# Residue replacements in a nanobody against a YciI family protein

The target was a YciI family protein from Weeksellaceae.

Target sequence: MKYFIVNYTHPDEEGWKKFLQPHIDFLVDCVSKGYIYSSGPIMDSNVRSAMIIFSVESKAEAERLISEDPYTIHGQVGSCTIFEWTPLFGIMSNGTNEIPQELIS

Starting nanobody, numbered sequentially along its chain: EVQLVESGGGLVQPGGSLRLSCVGSGRLSDINFMGWYRQAPGQEPEFLARIFETGYINYADSVKGRFTISRDLAKSTVYLQMDYLKPEDTAVYYCNAVRRGSDGAAWGQGTQVTVSS

Computed backbone of the complex, before any changes:
């Protein structure tokens, strides 16, 4: 199981609002299937933005979920970043609070 | 900044084929994915196909098996091969690009495709 941090922007406020409910439905469906580790808005951005952390087997599966997002389908994504992430430390993580030896070698 | 220019549209008979091109210029290394949409008058834009930087490809069900997205990285060009065209495929076709570091997706100006006898 791998984690992918996805950041979206939505510079068209009208379009963002129009597809908000379909996007929420998509997120709820993803949560029910175990595909979302965590998701939420980025609050201190000048452009409407969100972070979604997918929990999936591969980057290709994360890309598939990005493509199925109503915001992506309807052209409402202004920019998008995708990074593979390993949760090691923190309250929300399934991490060990240790650095694995293989990341140091 | 990324600029996109579509070409290859035109008039074609039902059952025919067209190949659309989308040529990009500017800061192309920042692109995460590119795609094709179409819009008929009075209709919402419709997603058709997308290709990610990684090479992952996604198609709308309505065009799967008939349309093929591809790219030529050396020419900074994305293509949409459209086969077995139907009158329902008549629309303005747009290319877009979603970037990692810039606000706002880049969109082309569109190219008209008309499928008629």
């Amino acid at each position: 199981m791998k984690y992918f941090i996805v950041n979206y922007t939505h510079p068209d406020e009208e379009g963002w609002k129009k597809f908000l409910q379909p996007h929420i439905d998509f997120l709820v469906d993803c949560v029910s299937k175990g595909y979302i580790y965590s998701s939420g808005p980025i609050m201190d951005s000048n452009v409407r933005s969100a972070m979604i952390i997918f929990s999936v087997e591969s980057k290709a599966e994360a890309e598939r979920l990005i493509s199925e997002d109503p915001y992506t389908i309807h052209g409402q994504v202004g920019s998008c970043t995708i990074f593979e992430w390993t949760p090691l430390f923190g309250i929300m993580s399934n991490g060990t609070n240790e650095i694995p030896q293989e990341l140091i070698s | 900044e990324v600029q996109l220019v579509e070409s290859g549209g035109g008039l074609v008979q039902p059952g025919g084929s067209l190949r659309l091109s989308c040529v990009g210029s500017g800061r192309l290394s920042d692109i995460n994915f590119m795609g094709w949409y179409r819009q008929a008058p009075g209709q919402e834009p419709e997603f058709l196909a997308r290709i990610f930087e990684t090479g992952y490809i996604n198609y709308a069900d309505s065009v799967k098996g008939r349309f093929t997205i591809s790219r030529d990285l050396a020419k900074s060009t994305v293509y949409l091969q459209m086969d077995y065209l139907k009158p329902e495929d008549t629309a303005v076709y747009y290319c877009n690009a979603v970037r990692r570091g810039s606000d706002g997706a880049a969109w082309g100006q569109g190219t008209q495709v008309t499928v008629s006898s």

All structures and binding outcomes here were predicted by computation, and none was measured in an experiment.

## Tyr56→Ile

With Tyr56→Ile in the binder's CDR2 loop, predicted binding fell sharply, and the starting design remained the running best. Tyr56 had rested against Glu63 and Arg64 on a target helix, whereas the mutant could not be placed with confidence. A flat ring probably covered those long side chains better than a short, branched one could.

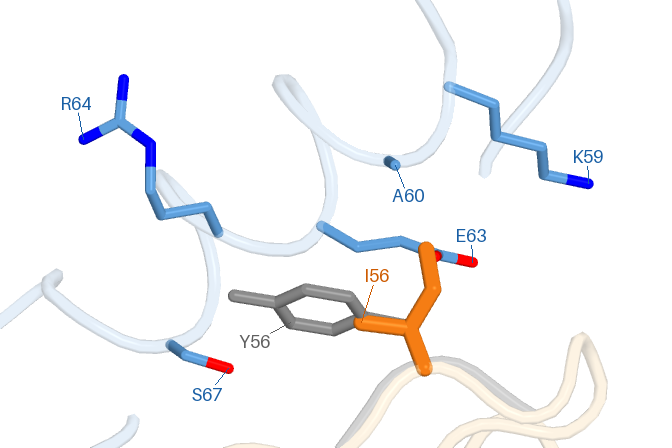
Tyr56→Ile overlaid on the earlier pose near target Glu63 and Arg64, with the old side chain gray, the new one orange and target residues blue. Each close-up shows one of several predicted models, with close polar atoms joined by dashes; only those that persist from model to model count as bonds in the text.

## Phe52→His

The Phe52→His mutant's affinity was estimated to be far lower than that of the running best. Phe52, in CDR2, had lain against target Glu63 and Ile66, and histidine left no reliable binding arrangement. Keeping a ring was not enough, perhaps because Ile66 needed a larger, less polar partner.

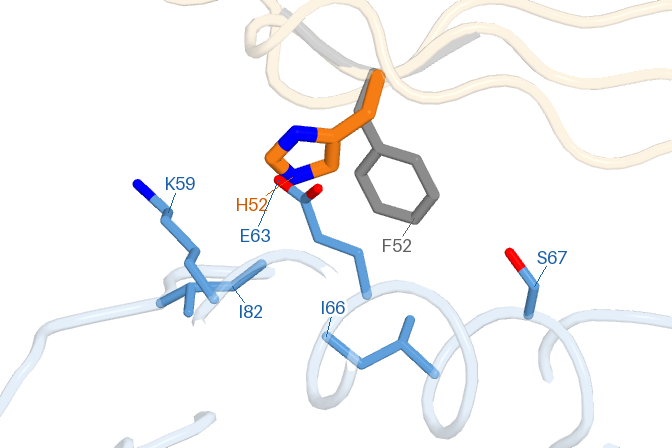
Phe52→His overlaid on the earlier pose near target Glu63 and Ile66.

## Tyr56→His, Arg100→Ser and Gly104→Thr

The predicted effect of Tyr56→His, Arg100→Ser and Gly104→Thr on target engagement was a large reduction. Besides Tyr56 on the helix, the mutant gave up CDR3's Arg100, which had leaned on target Thr81, and Gly104, which had only grazed target Pro11 and Gly78. No dependable complex emerged. Position 56 was a plausible cause, given the isoleucine result, but was not isolated here.

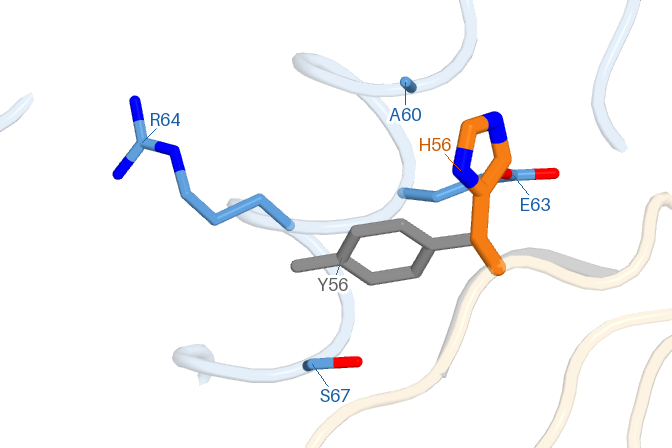
Tyr56→His overlaid on the earlier pose near target Glu63 and Arg64.

## Phe52→Asn and Tyr56→Glu

With Phe52→Asn and Tyr56→Glu in place, modelled binding dropped steeply. Both of these helix-facing rings were gone, and the binder's position became uncertain. The new glutamate may also have been repelled by target Glu63.

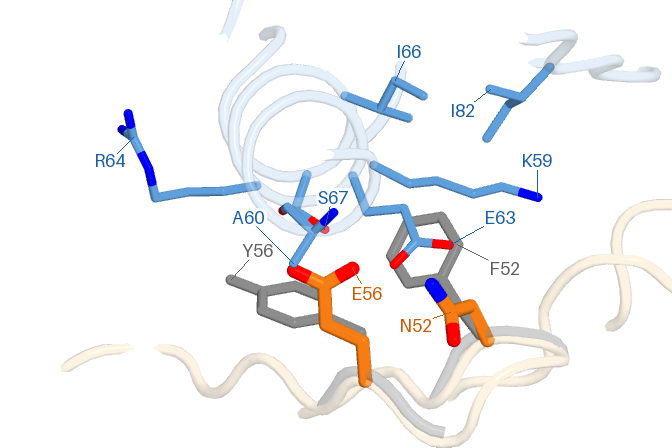
Phe52→Asn and Tyr56→Glu overlaid on the earlier pose near target Glu63, Arg64 and Ile66.

## Phe33→Leu, Tyr56→Leu and Ser102→Arg

Affinity with Phe33→Leu, Tyr56→Leu and Ser102→Arg was estimated to be far below that of the running best. CDR1's Phe33 had covered target Thr72 and Cys80, while CDR3's Ser102 had scarcely reached target Gly78 and Ser79. The mutant had no trustworthy placement. Leucine preserves hydrophobicity but lacks an aromatic face, which may have mattered at either site.

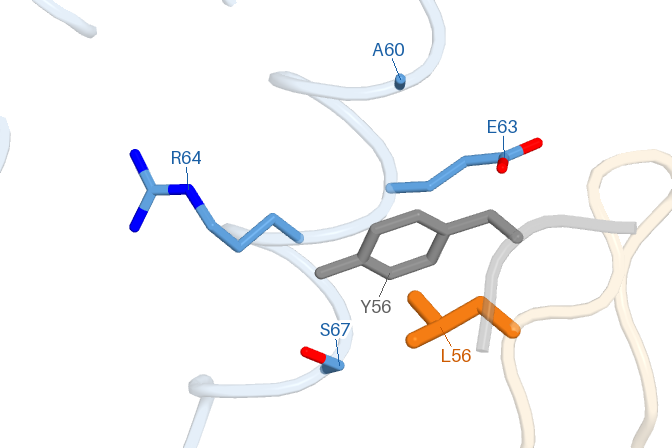
Tyr56→Leu near target Glu63 and Arg64.

## Ala105→Gly

Ala105→Gly, in CDR3, greatly reduced predicted engagement. Ala105 had shared a backbone hydrogen bond with Gly78 on a target strand, but the mutant yielded no convincing complex. Glycine can make the same bond, so its extra flexibility may have been what unsettled the loop.

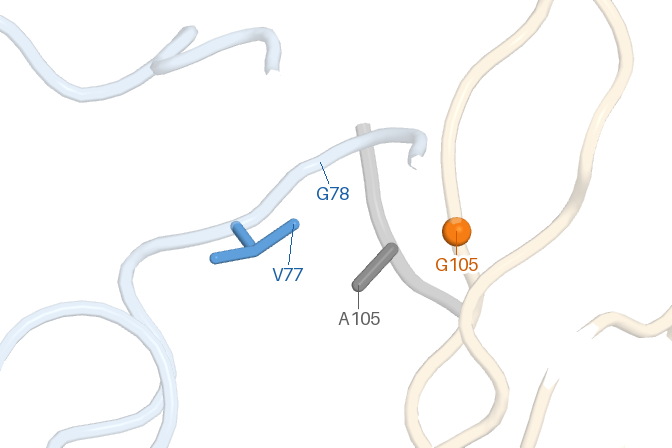
Ala105→Gly near target Val77 and Gly78.

## Asn32→Asp

With Asn32→Asp in CDR1, computed binding fell heavily. Asn32 had hydrogen-bonded to the backbone of target Cys80, whereas the mutant could not be positioned reliably. Aspartate has nearly the same shape but trades a hydrogen-bond donor for a negative charge, which this site probably accommodated poorly.

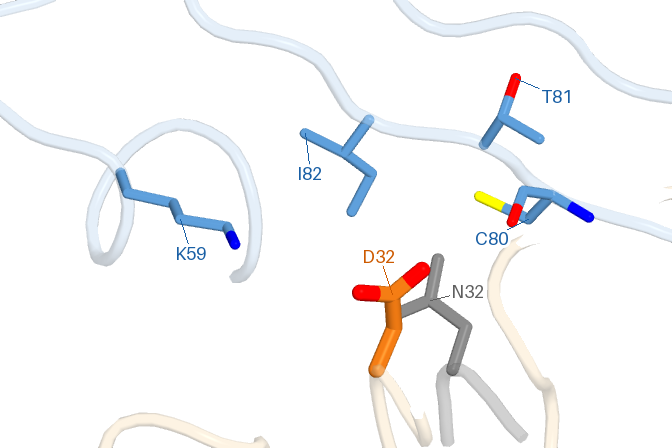
Asn32→Asp near target Cys80, Thr81 and Ile82.

## Asn58→His

The Asn58→His mutant's affinity was estimated to be far higher than the starting design's, making it the running best. In CDR2, Asn58 had simply rested against target Ser67. Histidine kept that contact, hydrogen-bonded to Ser67 and reached target Glu68, suggesting that a polar ring suited this part of the helix. Elsewhere, binder Tyr37 and Arg50 gained hydrogen bonds to the target backbone at Ile73 and Ser67, respectively.

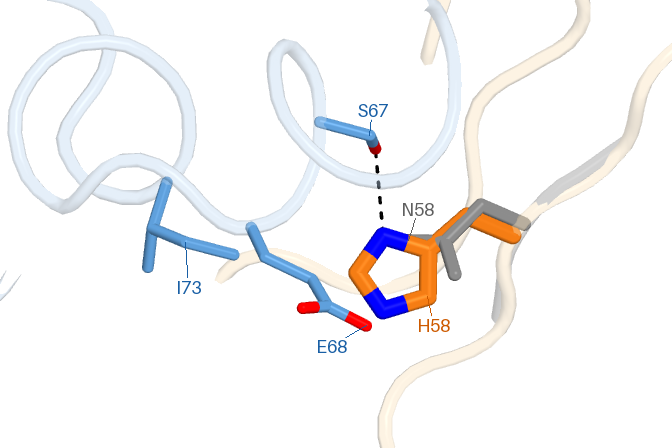
Asn58→His near target Ser67, Glu68 and Ile73.

## Arg100→Val and Ala105→Met

Together, Arg100→Val and Ala105→Met reduced predicted engagement relative to the His58 design. Valine still touched target Thr81. Methionine lay against target Val77 and Gly78 but lacked alanine's backbone hydrogen bond, a possible source of the loss. Binder Glu53 also gained a salt bridge to target Lys59 while approaching the like-charged target Glu63.

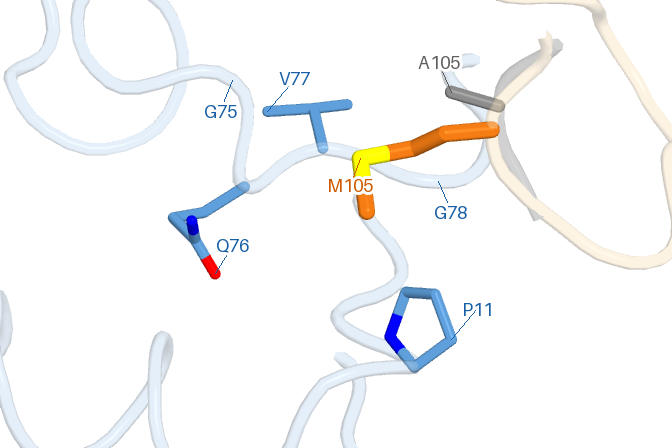
Ala105→Met near target Val77 and Gly78.

## Asn32→Ser, His58→Asn and Arg99→Leu

With Asn32→Ser, His58→Asn and Arg99→Leu in place, predicted binding fell sharply. Ser32 and CDR3's Leu99 both preserved hydrogen bonds to the backbone of target Cys80. Asn58 bonded to target Ser67 but no longer reached Glu68, and the bonds recently gained by binder Tyr37 and Arg50 disappeared. This pointed to the reversal at position 58, without proving it responsible.

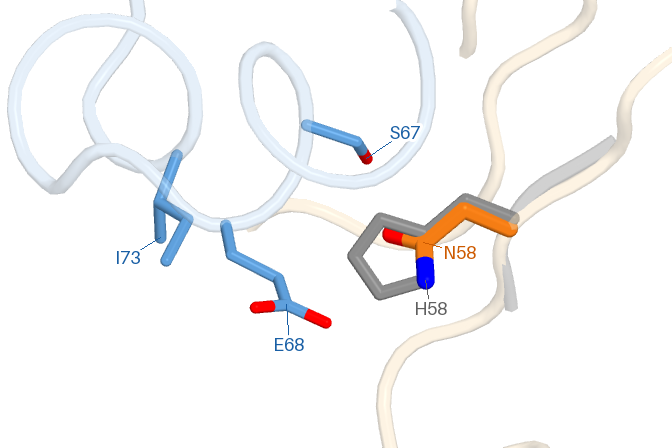
His58→Asn near target Ser67, Glu68 and Ile73.

## Phe52→Gln and Tyr56→Arg

The mutant carrying Phe52→Gln and Tyr56→Arg had a much lower estimated affinity than the running best. The rings had together covered target Glu63, Arg64, Ile66 and Ser67, and without them the complex was uncertain. Flexible polar side chains apparently could not replace that packing, even on a charged helix.

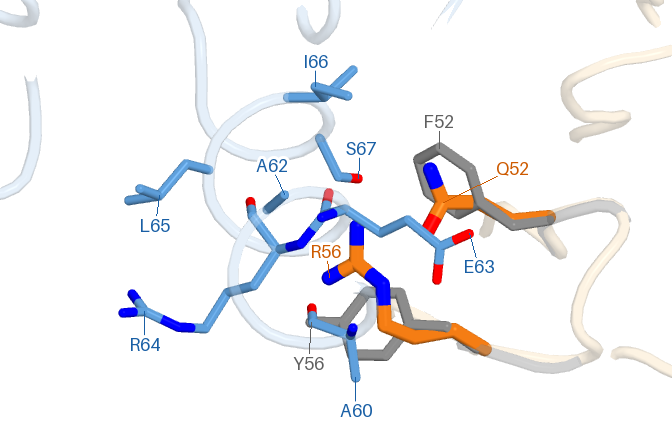
Phe52→Gln and Tyr56→Arg overlaid on the earlier pose near target Glu63, Arg64, Ile66 and Ser67.

## Phe33→Leu, Tyr56→Lys and Asp103→Asn

The computed effect of Phe33→Leu, Tyr56→Lys and Asp103→Asn was a large loss of engagement. No reliable arrangement was found. CDR3's Asp103 had only brushed target Gly78 and Ser79, so losing the aromatic contacts seemed the likelier explanation.

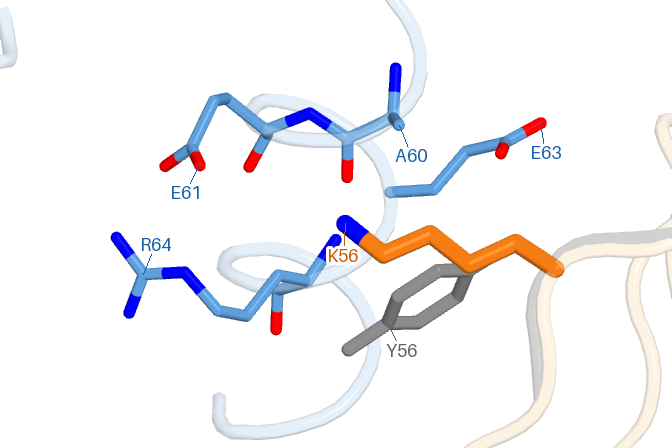
Tyr56→Lys overlaid on the earlier pose near target Glu63 and Arg64.

## Arg99→Leu and Ala105→Ser

With Arg99→Leu and Ala105→Ser in place, predicted binding stayed about level, and neither was kept. The backbone bonds to target Cys80 and Gly78 survived, and serine added packing against Gly78.

Changes elsewhere may have balanced out. Binder Phe33 reached target Ile66 and binder Glu53 paired with target Lys59, while binder Arg50 lost its bond to the backbone of target Ser67 and binder Arg100 left target Thr81.

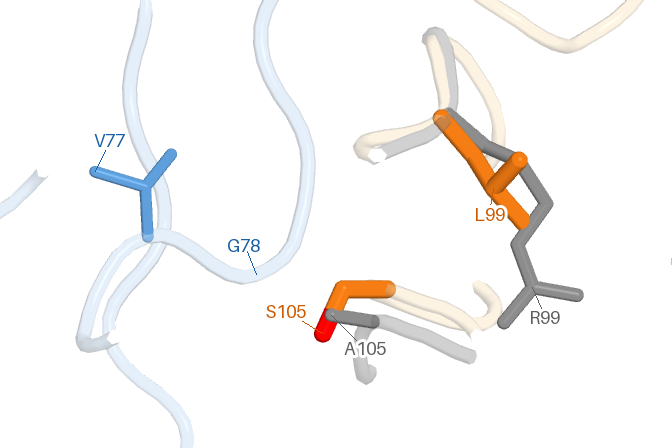
Arg99→Leu and Ala105→Ser, with target Val77 and Gly78.

## Glu53→Asp and Gly101→Glu

Affinity with Glu53→Asp and Gly101→Glu was estimated to be higher, and both joined His58 in the running best. In CDR2, Glu53 had made no consistent contact, whereas Asp53 sat near the like-charged target Glu63. In CDR3, Gly101's backbone hydrogen bond to target Ser79 gave way to a glancing touch. These contacts did not explain the gain.

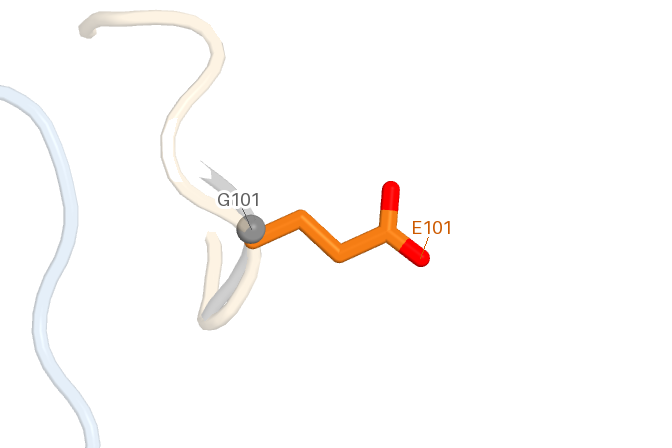
Gly101→Glu, with no target residue close enough to be drawn.

## Asn32→Ile and Arg100→Asn

Asn32→Ile with Arg100→Asn left predicted engagement comparable to the running best, which was retained. Isoleucine exchanged the hydrogen bond to target Cys80 for packing against it, so that bond appeared dispensable. Asn100 only skimmed target Ser79, Cys80 and Thr81, where arginine had rested on Thr81.

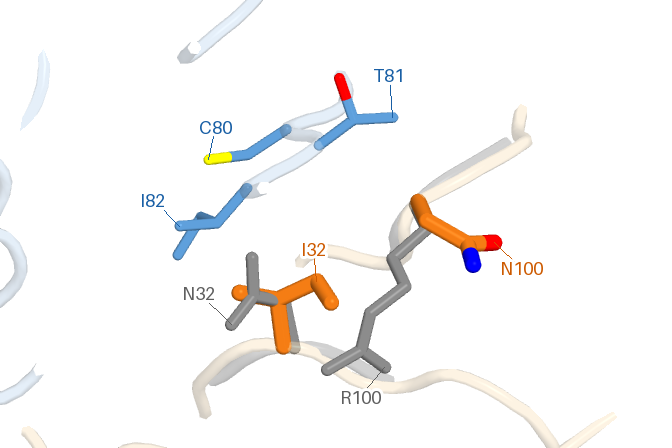
Asn32→Ile and Arg100→Asn near target Cys80, Thr81 and Ile82.

## Arg50→Gln and Arg99→Asn

With Arg50→Gln and Arg99→Asn in place, modelled binding dropped steeply. CDR2's Arg50 had hydrogen-bonded to the target's Ser67 side chain and to its backbone at Ser67 and Thr72. The shorter glutamine hardly reached either residue. Asn99 kept the backbone bond to target Cys80, making the lost arginine network the likelier cause. New contacts elsewhere, including a salt bridge from binder Asp53 to target Lys59, did not compensate.

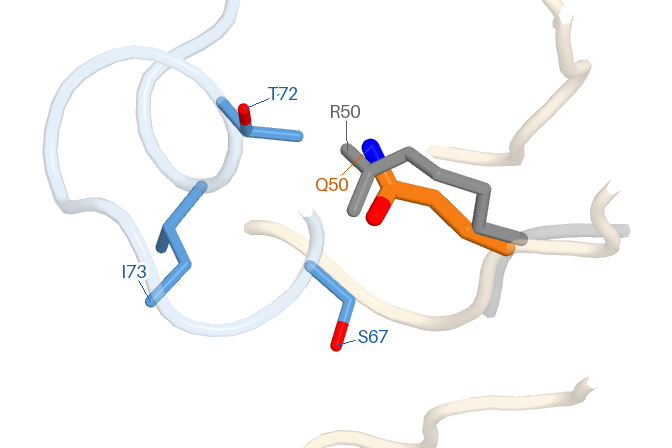
Arg50→Gln near target Ser67, Thr72 and Ile73.

## Arg100→Asn

The Arg100→Asn mutant's affinity was estimated to be lower than that of the running best. Packing against target Thr81 again dwindled to a light touch. Since the same replacement had been roughly neutral alongside Asn32→Ile, the isoleucine had probably offset its cost.

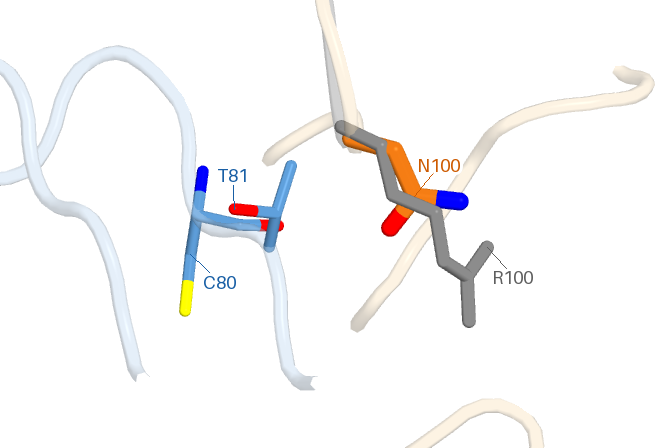
Arg100→Asn near target Cys80 and Thr81.

## Arg99→Lys

Arg99→Lys reduced predicted engagement relative to the running best. Both the positive charge and the backbone bond to target Cys80 remained, so the contacts offered no explanation.

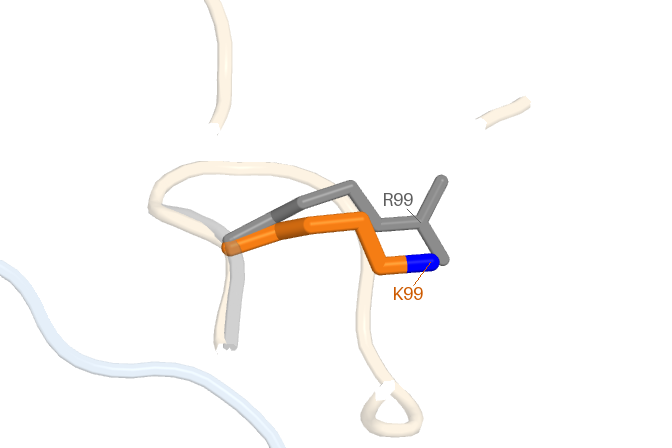
Arg99→Lys, with no target residue close enough to be drawn.

## Leu28→Thr, Asn32→Leu and Arg99→Gln

With Leu28→Thr, Asn32→Leu and Arg99→Gln in place, predicted binding rose, and all three were kept. Position 28, in CDR1, had no lasting target contact before or after, and Gln99 preserved the backbone bond to target Cys80. Leu32 traded asparagine's hydrogen bond for packing against target Cys80 and Ile82. That nonpolar fit agreed with the isoleucine result, although its contribution was not isolated.

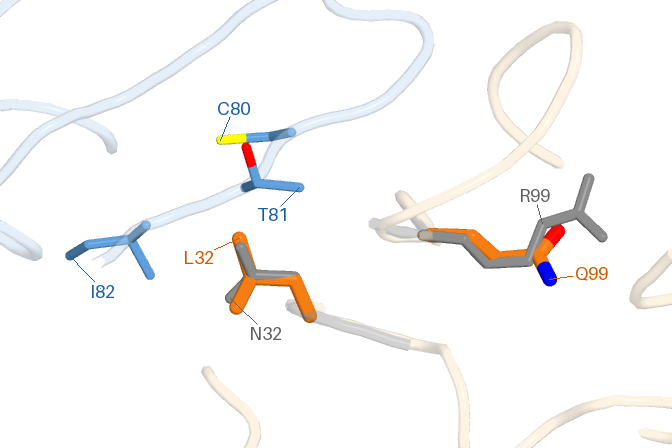
Asn32→Leu and Arg99→Gln, with target Cys80, Thr81 and Ile82.

## The resulting design

The best design overall carried Leu28→Thr, Asn32→Leu, Glu53→Asp, Asn58→His, Arg99→Gln and Gly101→Glu. It was predicted to bind far better than the starting nanobody, with a confidently modelled interface.

Final sequence: EVQLVESGGGLVQPGGSLRLSCVGSGRTSDILFMGWYRQAPGQEPEFLARIFDTGYIHYADSVKGRFTISRDLAKSTVYLQMDYLKPEDTAVYYCNAVQRESDGAAWGQGTQVTVSS

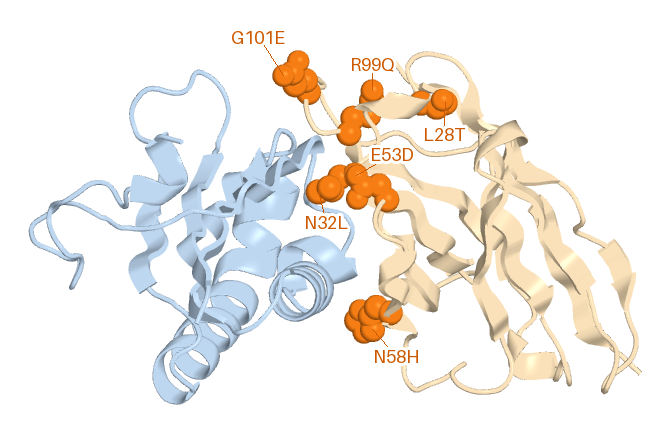
The whole final complex, with the target pale blue, the binder pale orange and side chains that differ from the start as orange spheres.

## What this target wanted from a binder

Along the target's helical surface, the predictions favored the binder's aromatic Phe52 and Tyr56, a polar histidine ring at 58, and the long hydrogen-bonding reach of Arg50. Every mutant that replaced one of these fared far worse, although Arg50 was never changed alone.

Along the target strand, the predictions favored an aliphatic side chain at binder position 32, arginine at 100, and intact backbone bonds from 99 and 105. Alanine suited 105, and serine appeared tolerable. Glutamine was acceptable at 99, where contacts did not reveal why side chains differed. Binder Phe33 seemed worth retaining, though it was only replaced together with Tyr56. The binder's framework residues Tyr37, Glu44 and Phe47, along with Thr54 and Val98, also contacted the target but were never varied.

The predictions argued against aspartate at binder position 32, lysine at 99, glycine and possibly methionine at 105, and giving up either of the aromatic side chains at 52 and 56.